Scientist: Which surface of the target does this nanobody cover? The target is the ribosomal-processing cysteine protease Prp from Clostridium symbiosum: MTKVIIKTDPGRYDITITGHAEKINEEEGNILCAAVSTLAQTLLQMVREMEDENRLKHSEKLSDGRVRVICTYQPQDRYIEGIFRTIEIGFLLLQNGYKKNISVVGENKIGC

The starting binder, numbered sequentially along its chain, is: EVQLVESGGGLVQAGGSLRLSCVASGITLEGGFNAWYRQPPGNERDWVATIAGDSTLDADSVKGRFTVSRDNAKNTLYLQMNSLEPEDTATYYCWDWEEDIWGQGTLVTVSS

Folding the sequences together gives this model.
Amino acid sequence: MTKVIIKTDPGRYDITITGHAEKINEEEGNILCAAVSTLAQTLLQMVREMEDENRLKHSEKLSDGRVRVICTYQPQDRYIEGIFRTIEIGFLLLQNGYKKNISVVGENKIGC
Amino acid sequence: EVQLVESGGGLVQAGGSLRLSCVASGITLEGGFNAWYRQPPGNERDWVATIAGDSTLDADSVKGRFTVSRDNAKNTLYLQMNSLEPEDTATYYCWDWEEDIWGQGTLVTVSS
């Protein structure tokens, strides 16, 4: 199961992506793995570019089956927050399509 | 056990200076991703400054007045606070991303 954990505060975005998709058939597992990898690499590319522009500070840890990314930035920066929301929506769409194989959890998420 | 312990808070007059320390044990701060946060009385925790490796980023509200630094030999994070204003009154916390741990905080009170 792929697990996406998102922790946020004003000016902080911390995301951890773990797990493998091998618990479904090989073809669907390859599709989910490719989609998760694309979202993770898109996020990484964007945060690296934003740091090069001095808009945030980030660190990343990449290992087999695990991606961790931390960003700190000026609170209420709508450009940066829009990028993070876009990535989050991508993972939520995958969760809707692969409900048993990917879980997206927000630690500061407000329940209704 | 992993621990962060802040010190150096106190009462200071507006325009004054104060240096906060955060001593880490059980982890190595060198090359890490660390930050100072503050929580004004009755308000939410705000990001103050980040040190990532040898690079830093400051919140706009403290830019030019506060400097974050790290002494790797002492495994200690510092926040040098100059030109203090009453609005800087808060409990100051250090934070380590690797272990996702916070110190217990040190109170800074800036009087007019």

Colleague: It lies across several strands and an adjoining loop, where the target offers I70 and T72 amid charged residues such as K57, K61 and R68. All the structures and outcomes here are computed predictions, untested by experiment.

Scientist: What does G31D+F33L do in the binder's CDR1? G31 has no steady contact, while F33 rests against target K57, H58, S59, I70 and T72.

Colleague: It ranks far lower, with no reliable pose. Leucine may cover that patch less well than a flat ring, but the added aspartate could also be responsible.

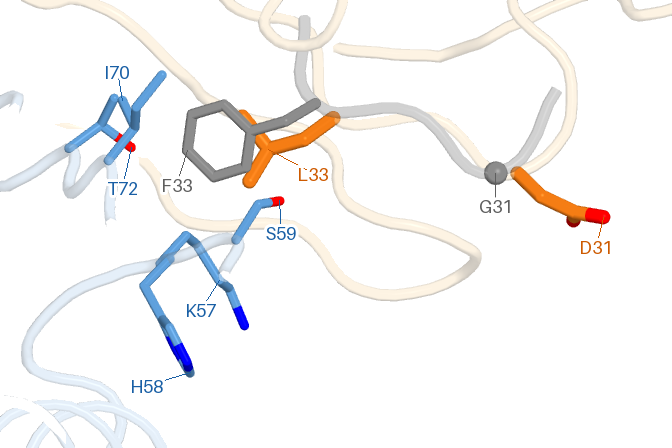
G31D+F33L near target K57, H58, S59, I70 and T72, with old side chains gray, new ones orange and target residues blue. Here and below, any dashes link polar atoms that lie close in one sampled model; the discussion ignores those that don't recur across predictions.

Scientist: And G32S+W97F? G32 makes no lasting contact. W97, in CDR3, hydrogen-bonds to target D14 and lies along S59 to K61 and R68 to I70.

Colleague: This is predicted to improve binding and becomes the parent sequence. The pose shifts: F97 packs against target R12 and I70, keeping a backbone hydrogen bond to R68, and binder Y37 and W47 reach target P10. S32 has no steady contact. The smaller ring may let the binder settle differently, though the two mutations aren't separated.

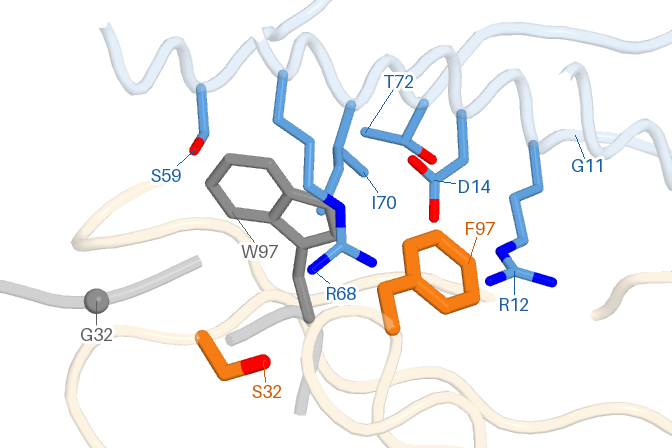
G32S+W97F with target R12, D14, R68 and I70.

Scientist: How about S55Y+E98P? S55, in CDR2, touches target K57. E98, in CDR3, forms salt bridges with K61 and R68, a backbone hydrogen bond to R68, and a contact with I70.

Colleague: The variant ranks much lower and has no dependable pose. Proline removes the charge and constrains the backbone, and tyrosine may crowd K57. Either could matter.

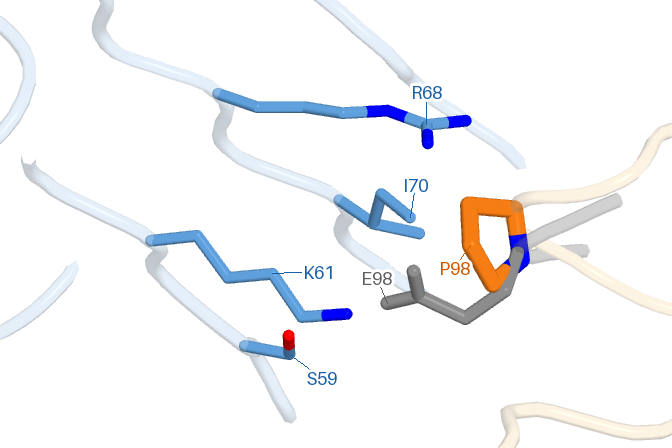
E98P, overlaid on the parent's pose, with target K61, R68 and I70.

Scientist: What of F33I+S55M? In the parent, F33 covers target K57, H58, S59 and T72, and S55 meets K57.

Colleague: Binding is predicted to be greatly impaired, and the placement is uncertain. Both replacements are hydrophobic, so greasiness alone seems insufficient here.

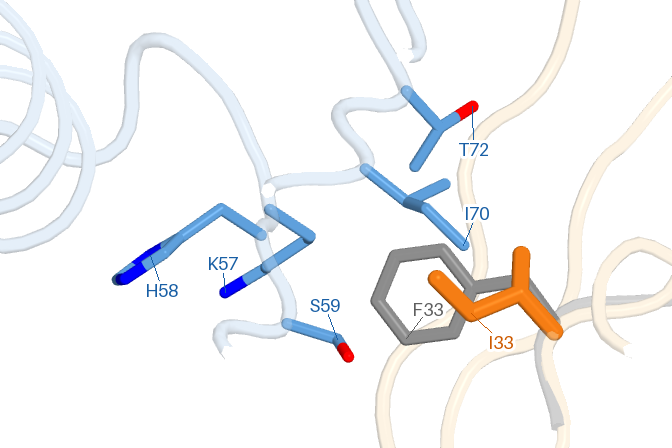
F33I, overlaid on the parent's pose, with target K57, H58, S59 and T72.

Scientist: Suppose it's F33Q+A52D. A52, in CDR2, shares target K57 with the F33 ring.

Colleague: That ranks far below the parent, without a trustworthy pose. Two nonpolar contacts are exchanged for polar groups, which may cost more to strip of water than they repay.

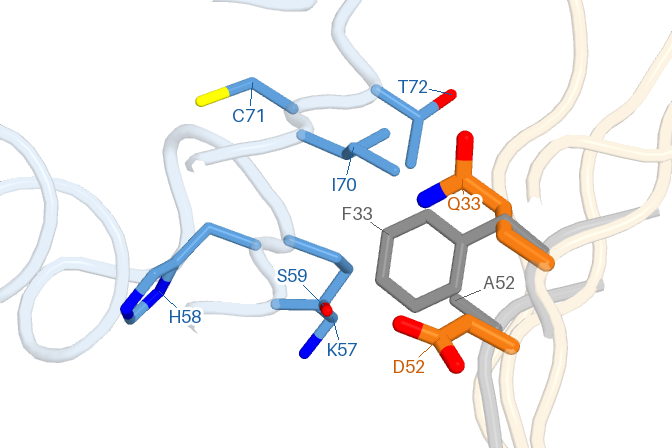
F33Q+A52D, overlaid on the parent's pose, with target K57, H58, S59 and T72.

Scientist: What about F33N alone, replacing the ring that spans target K57 to S59 and T72?

Colleague: It ranks lower. N33 hydrogen-bonds to the backbone of target H58, but the pose moves and binder Y37 loses its hydrogen bond to P10. One polar bond apparently cannot replace the ring's broad packing.

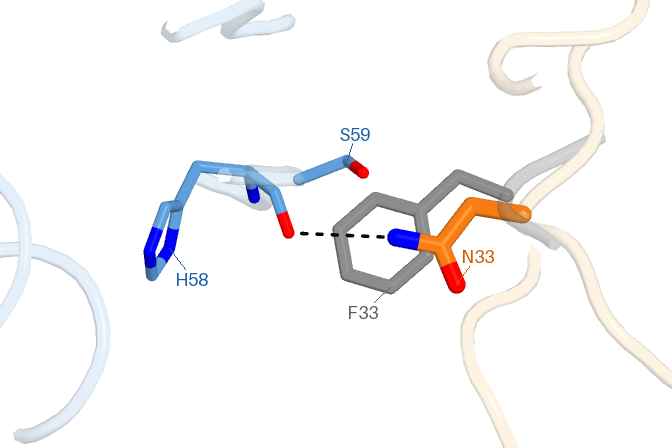
F33N with target H58 and S59, the parent overlaid on the variant's pose.

Scientist: And A52D by itself, where the alanine touches target K57?

Colleague: It is predicted to impair binding severely, and no clear pose emerges. An acid beside a lysine sounds attractive, but this spot may suit a methyl group against the lysine's hydrocarbon stem better.

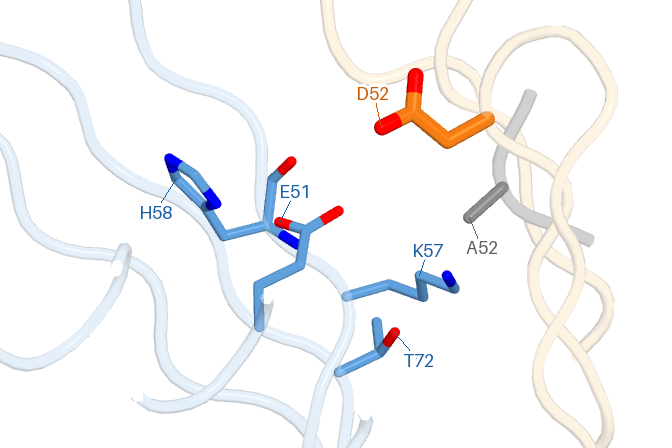
A52D with target K57, H58 and T72.

Scientist: How does A52T+D58N fare? Besides A52's contact with target K57, there is a backbone hydrogen bond from binder D58 to target Q74.

Colleague: Far lower in the ranking. Both contacts survive, yet binder Y37 and W47 lose target P10, and binder L57 leaves Y73. Extra bulk or the lost charge might tilt the binder, but the local contacts don't explain so large a drop.

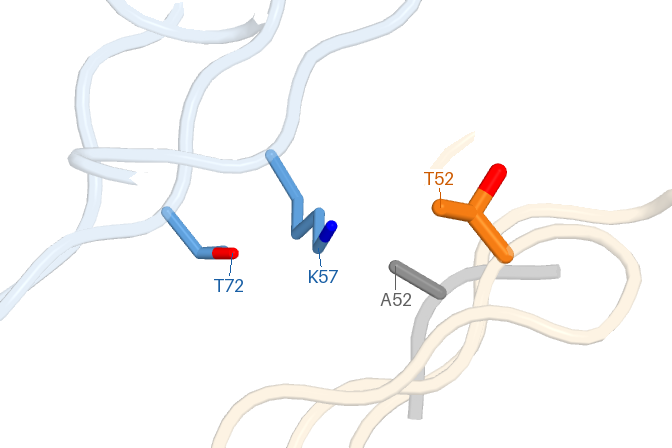
A52T with target K57 and T72.

Scientist: What happens with F33A+F97Y? F33 lies over the target's K57 to S59 stretch, and F97 against R12 and I70.

Colleague: Predicted binding suffers greatly, with no settled pose. Alanine removes most of one contact surface while tyrosine adds a hydroxyl to the other, and their effects can't be separated.

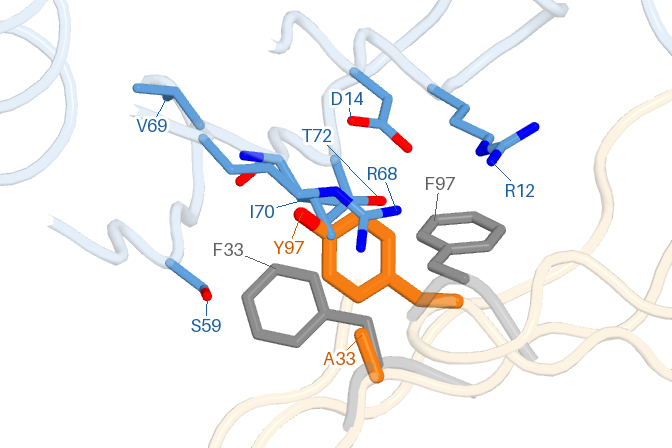
F33A+F97Y, overlaid on the parent's pose, with target R12, S59, I70 and T72.

Scientist: Then T28D+F97W? T28, in CDR1, has no steady contact, and F97 has target R12, I70 and the backbone bond to R68.

Colleague: It ranks lower. W97 regains its hydrogen bond to target D14 and its broad packing, but the pose shifts and the P10 contacts go. D28 stays off the target. This hints that phenylalanine drives the earlier gain, although T28D clouds the comparison.

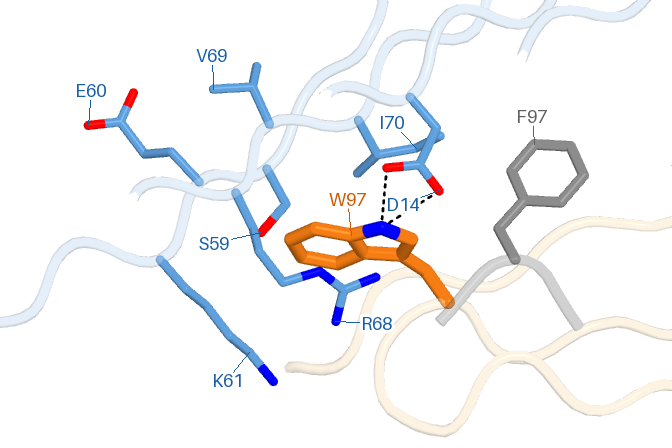
F97W with target D14, S59, K61, R68 and I70.

Scientist: And F97I+E98F, changing both the ring on target R12 and I70 and the acid paired with K61 and R68?

Colleague: A large impairment is predicted, and the binder has no reliable position. Losing the salt bridges is a plausible cause, and branched isoleucine may also fit poorly.

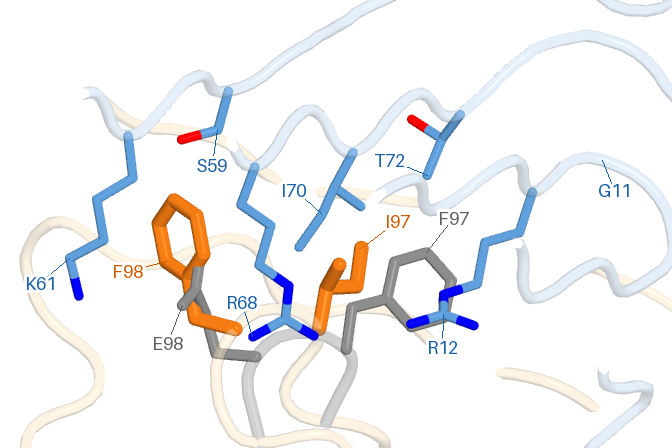
F97I+E98F with target R12, K61, R68 and I70.

Scientist: What does L57W do? That CDR2 leucine sits against target T72 and Y73.

Colleague: The variant ranks lower. The tryptophan contacts target K57 instead, and farther off, binder W95 and D100 lose packing against K109. The larger ring probably doesn't fit the leucine's place.

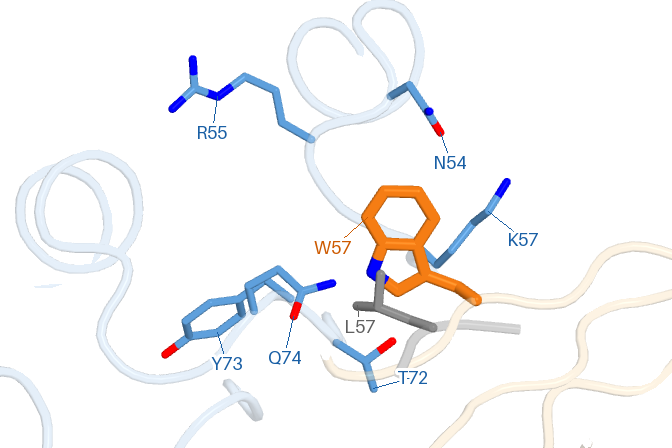
L57W with target K57, T72 and Y73.

Scientist: How about S55A+F97Y, with S55 touching target K57 and F97 on R12 and I70?

Colleague: It ranks much lower, with the pose unresolved. Both variants containing Y97 fare badly, which casts suspicion on its hydroxyl, but each carries another mutation.

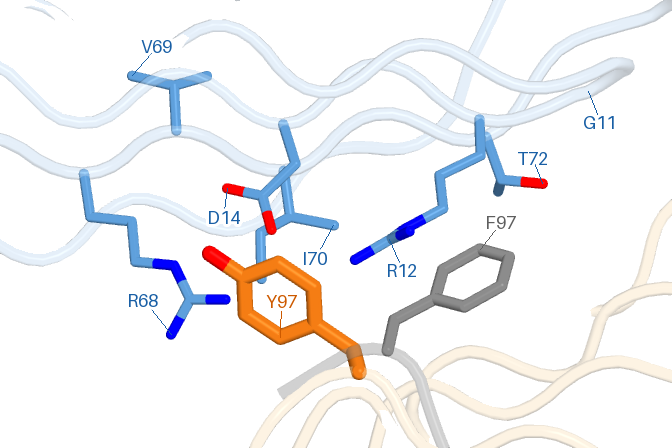
F97Y, overlaid on the parent's pose, with target R12, D14, R68 and I70.

Scientist: And S55N alone, at that same contact with target K57?

Colleague: It is predicted to impair binding sharply, leaving no credible pose. Serine may suit both the available space and the loop's shape, though its modest contact doesn't explain such sensitivity.

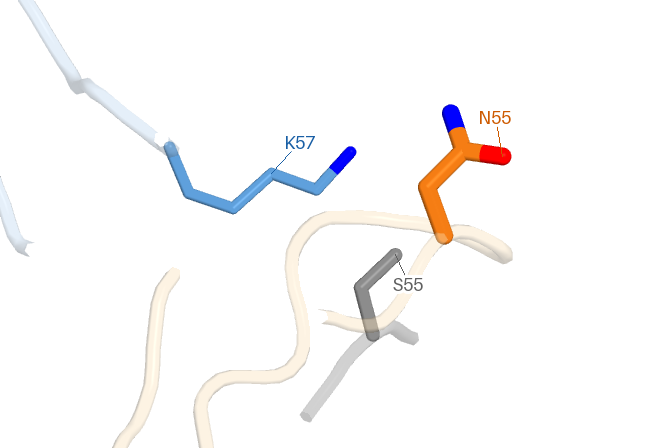
S55N with target K57.

Scientist: What about W95Q in CDR3? In the parent, the tryptophan packs against target K109 and I110.

Colleague: It ranks higher, so Q95 joins S32 and F97 in the parent sequence. The glutamine hydrogen-bonds to target D9, and binder Y37 and W102 also close in on D9. Binder D100 loses its salt bridge to K109 and sits near D9's like charge. A slimmer polar side chain seems to suit this acidic spot well enough to outweigh that.

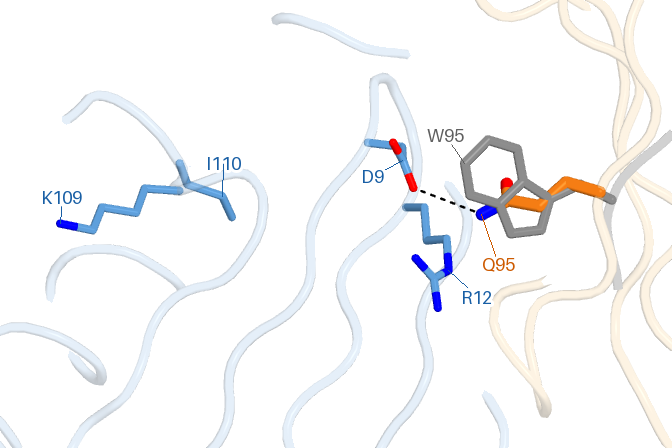
W95Q with target D9, R12, K109 and I110.

Scientist: What does E98F do on this parent? E98 still pairs with target K61 and R68 and bonds to R68 through the backbone.

Colleague: It ranks far lower. The pose shifts, F98 finds no steady contact, and binder F33 and A52 lose target K57. The acid probably anchors the loop to that basic pair, which a ring cannot do.

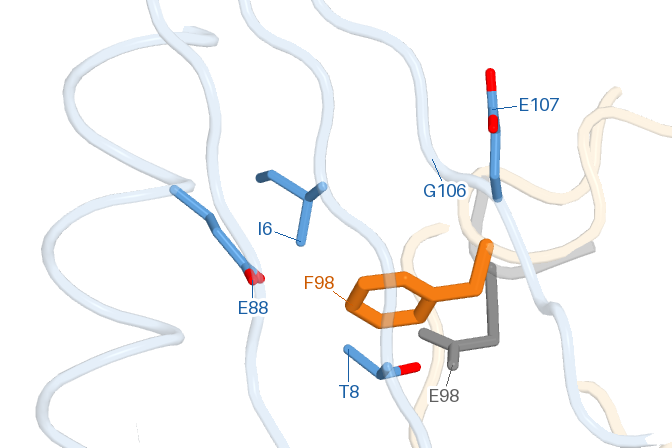
E98F with target I6, T8, E88, G106 and E107, the parent overlaid on the variant's pose.

Scientist: And A52D with Q95 present? A52 still touches target K57.

Colleague: It is predicted to impair binding, though less steeply than before. D52 makes no lasting contact, so no salt bridge to K57 appears to replace the alanine's packing.

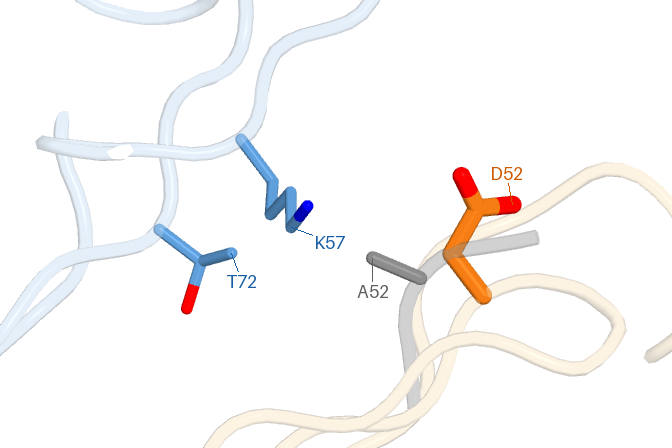
A52D with target K57 and T72.

Scientist: How does F33T+D58R fare? F33 covers target K57, H58, S59 and T72, and D58 has its backbone bond to Q74.

Colleague: It ranks far below the parent. T33 only grazes target S59, and binder A52 loses K57, while R58 keeps the backbone bond. The missing ring is the likelier cause, but the charge reversal may contribute.

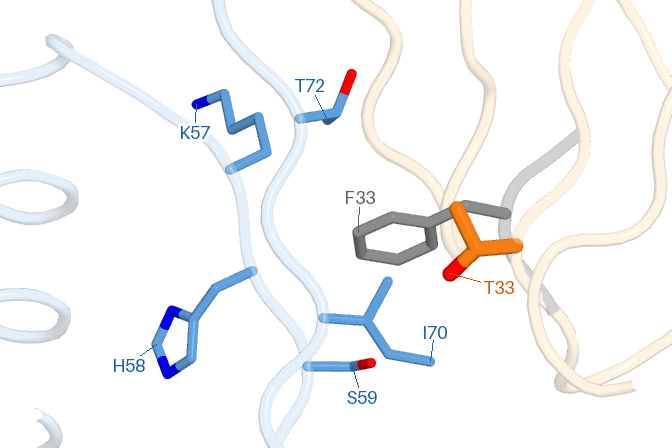
F33T with target K57, H58, S59, I70 and T72.

Scientist: Which design comes out best overall?

Colleague: G32S+W95Q+W97F, which ranks far higher than the start and has a confidently predicted interface. Its sequence is: EVQLVESGGGLVQAGGSLRLSCVASGITLEGSFNAWYRQPPGNERDWVATIAGDSTLDADSVKGRFTVSRDNAKNTLYLQMNSLEPEDTATYYCQDFEEDIWGQGTLVTVSS

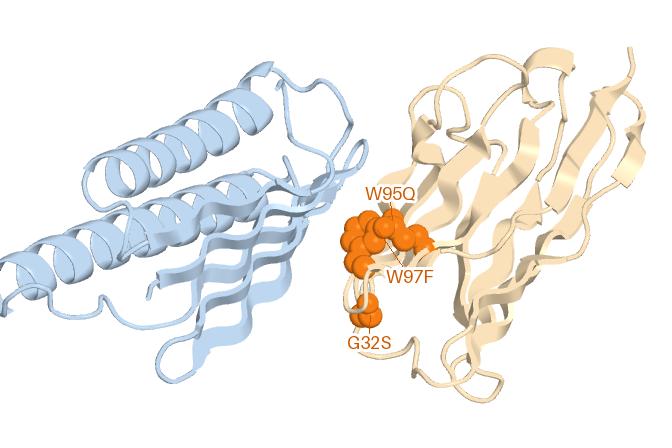
The final complex, with the target pale blue, the binder pale orange and side chains that differ from the start as orange spheres.

Scientist: So what does this target want from a binder?

Colleague: The predictions favor phenylalanine at binder position 33, over target K57 to S59 and T72, and at 97, against R12 and I70. They favor an acid at 98 for target K61 and R68, and glutamine over tryptophan at 95 for D9. Around target K57, they prefer small A52 and S55, with binder L57 reaching T72 and Y73.

The binder's framework contributes too: Y37 and W47 meet target P10, and D58 holds Q74 through a backbone bond. Binder D100 pairs with target K7 and R12, though it lies near acidic D9 and E107.

The predictions argue against giving up the ring at 33 or the charge at 98, putting an acid at 52, or enlarging 55 or 57. Tryptophan and tyrosine at 97 also look unfavorable, though that evidence comes only from paired mutations.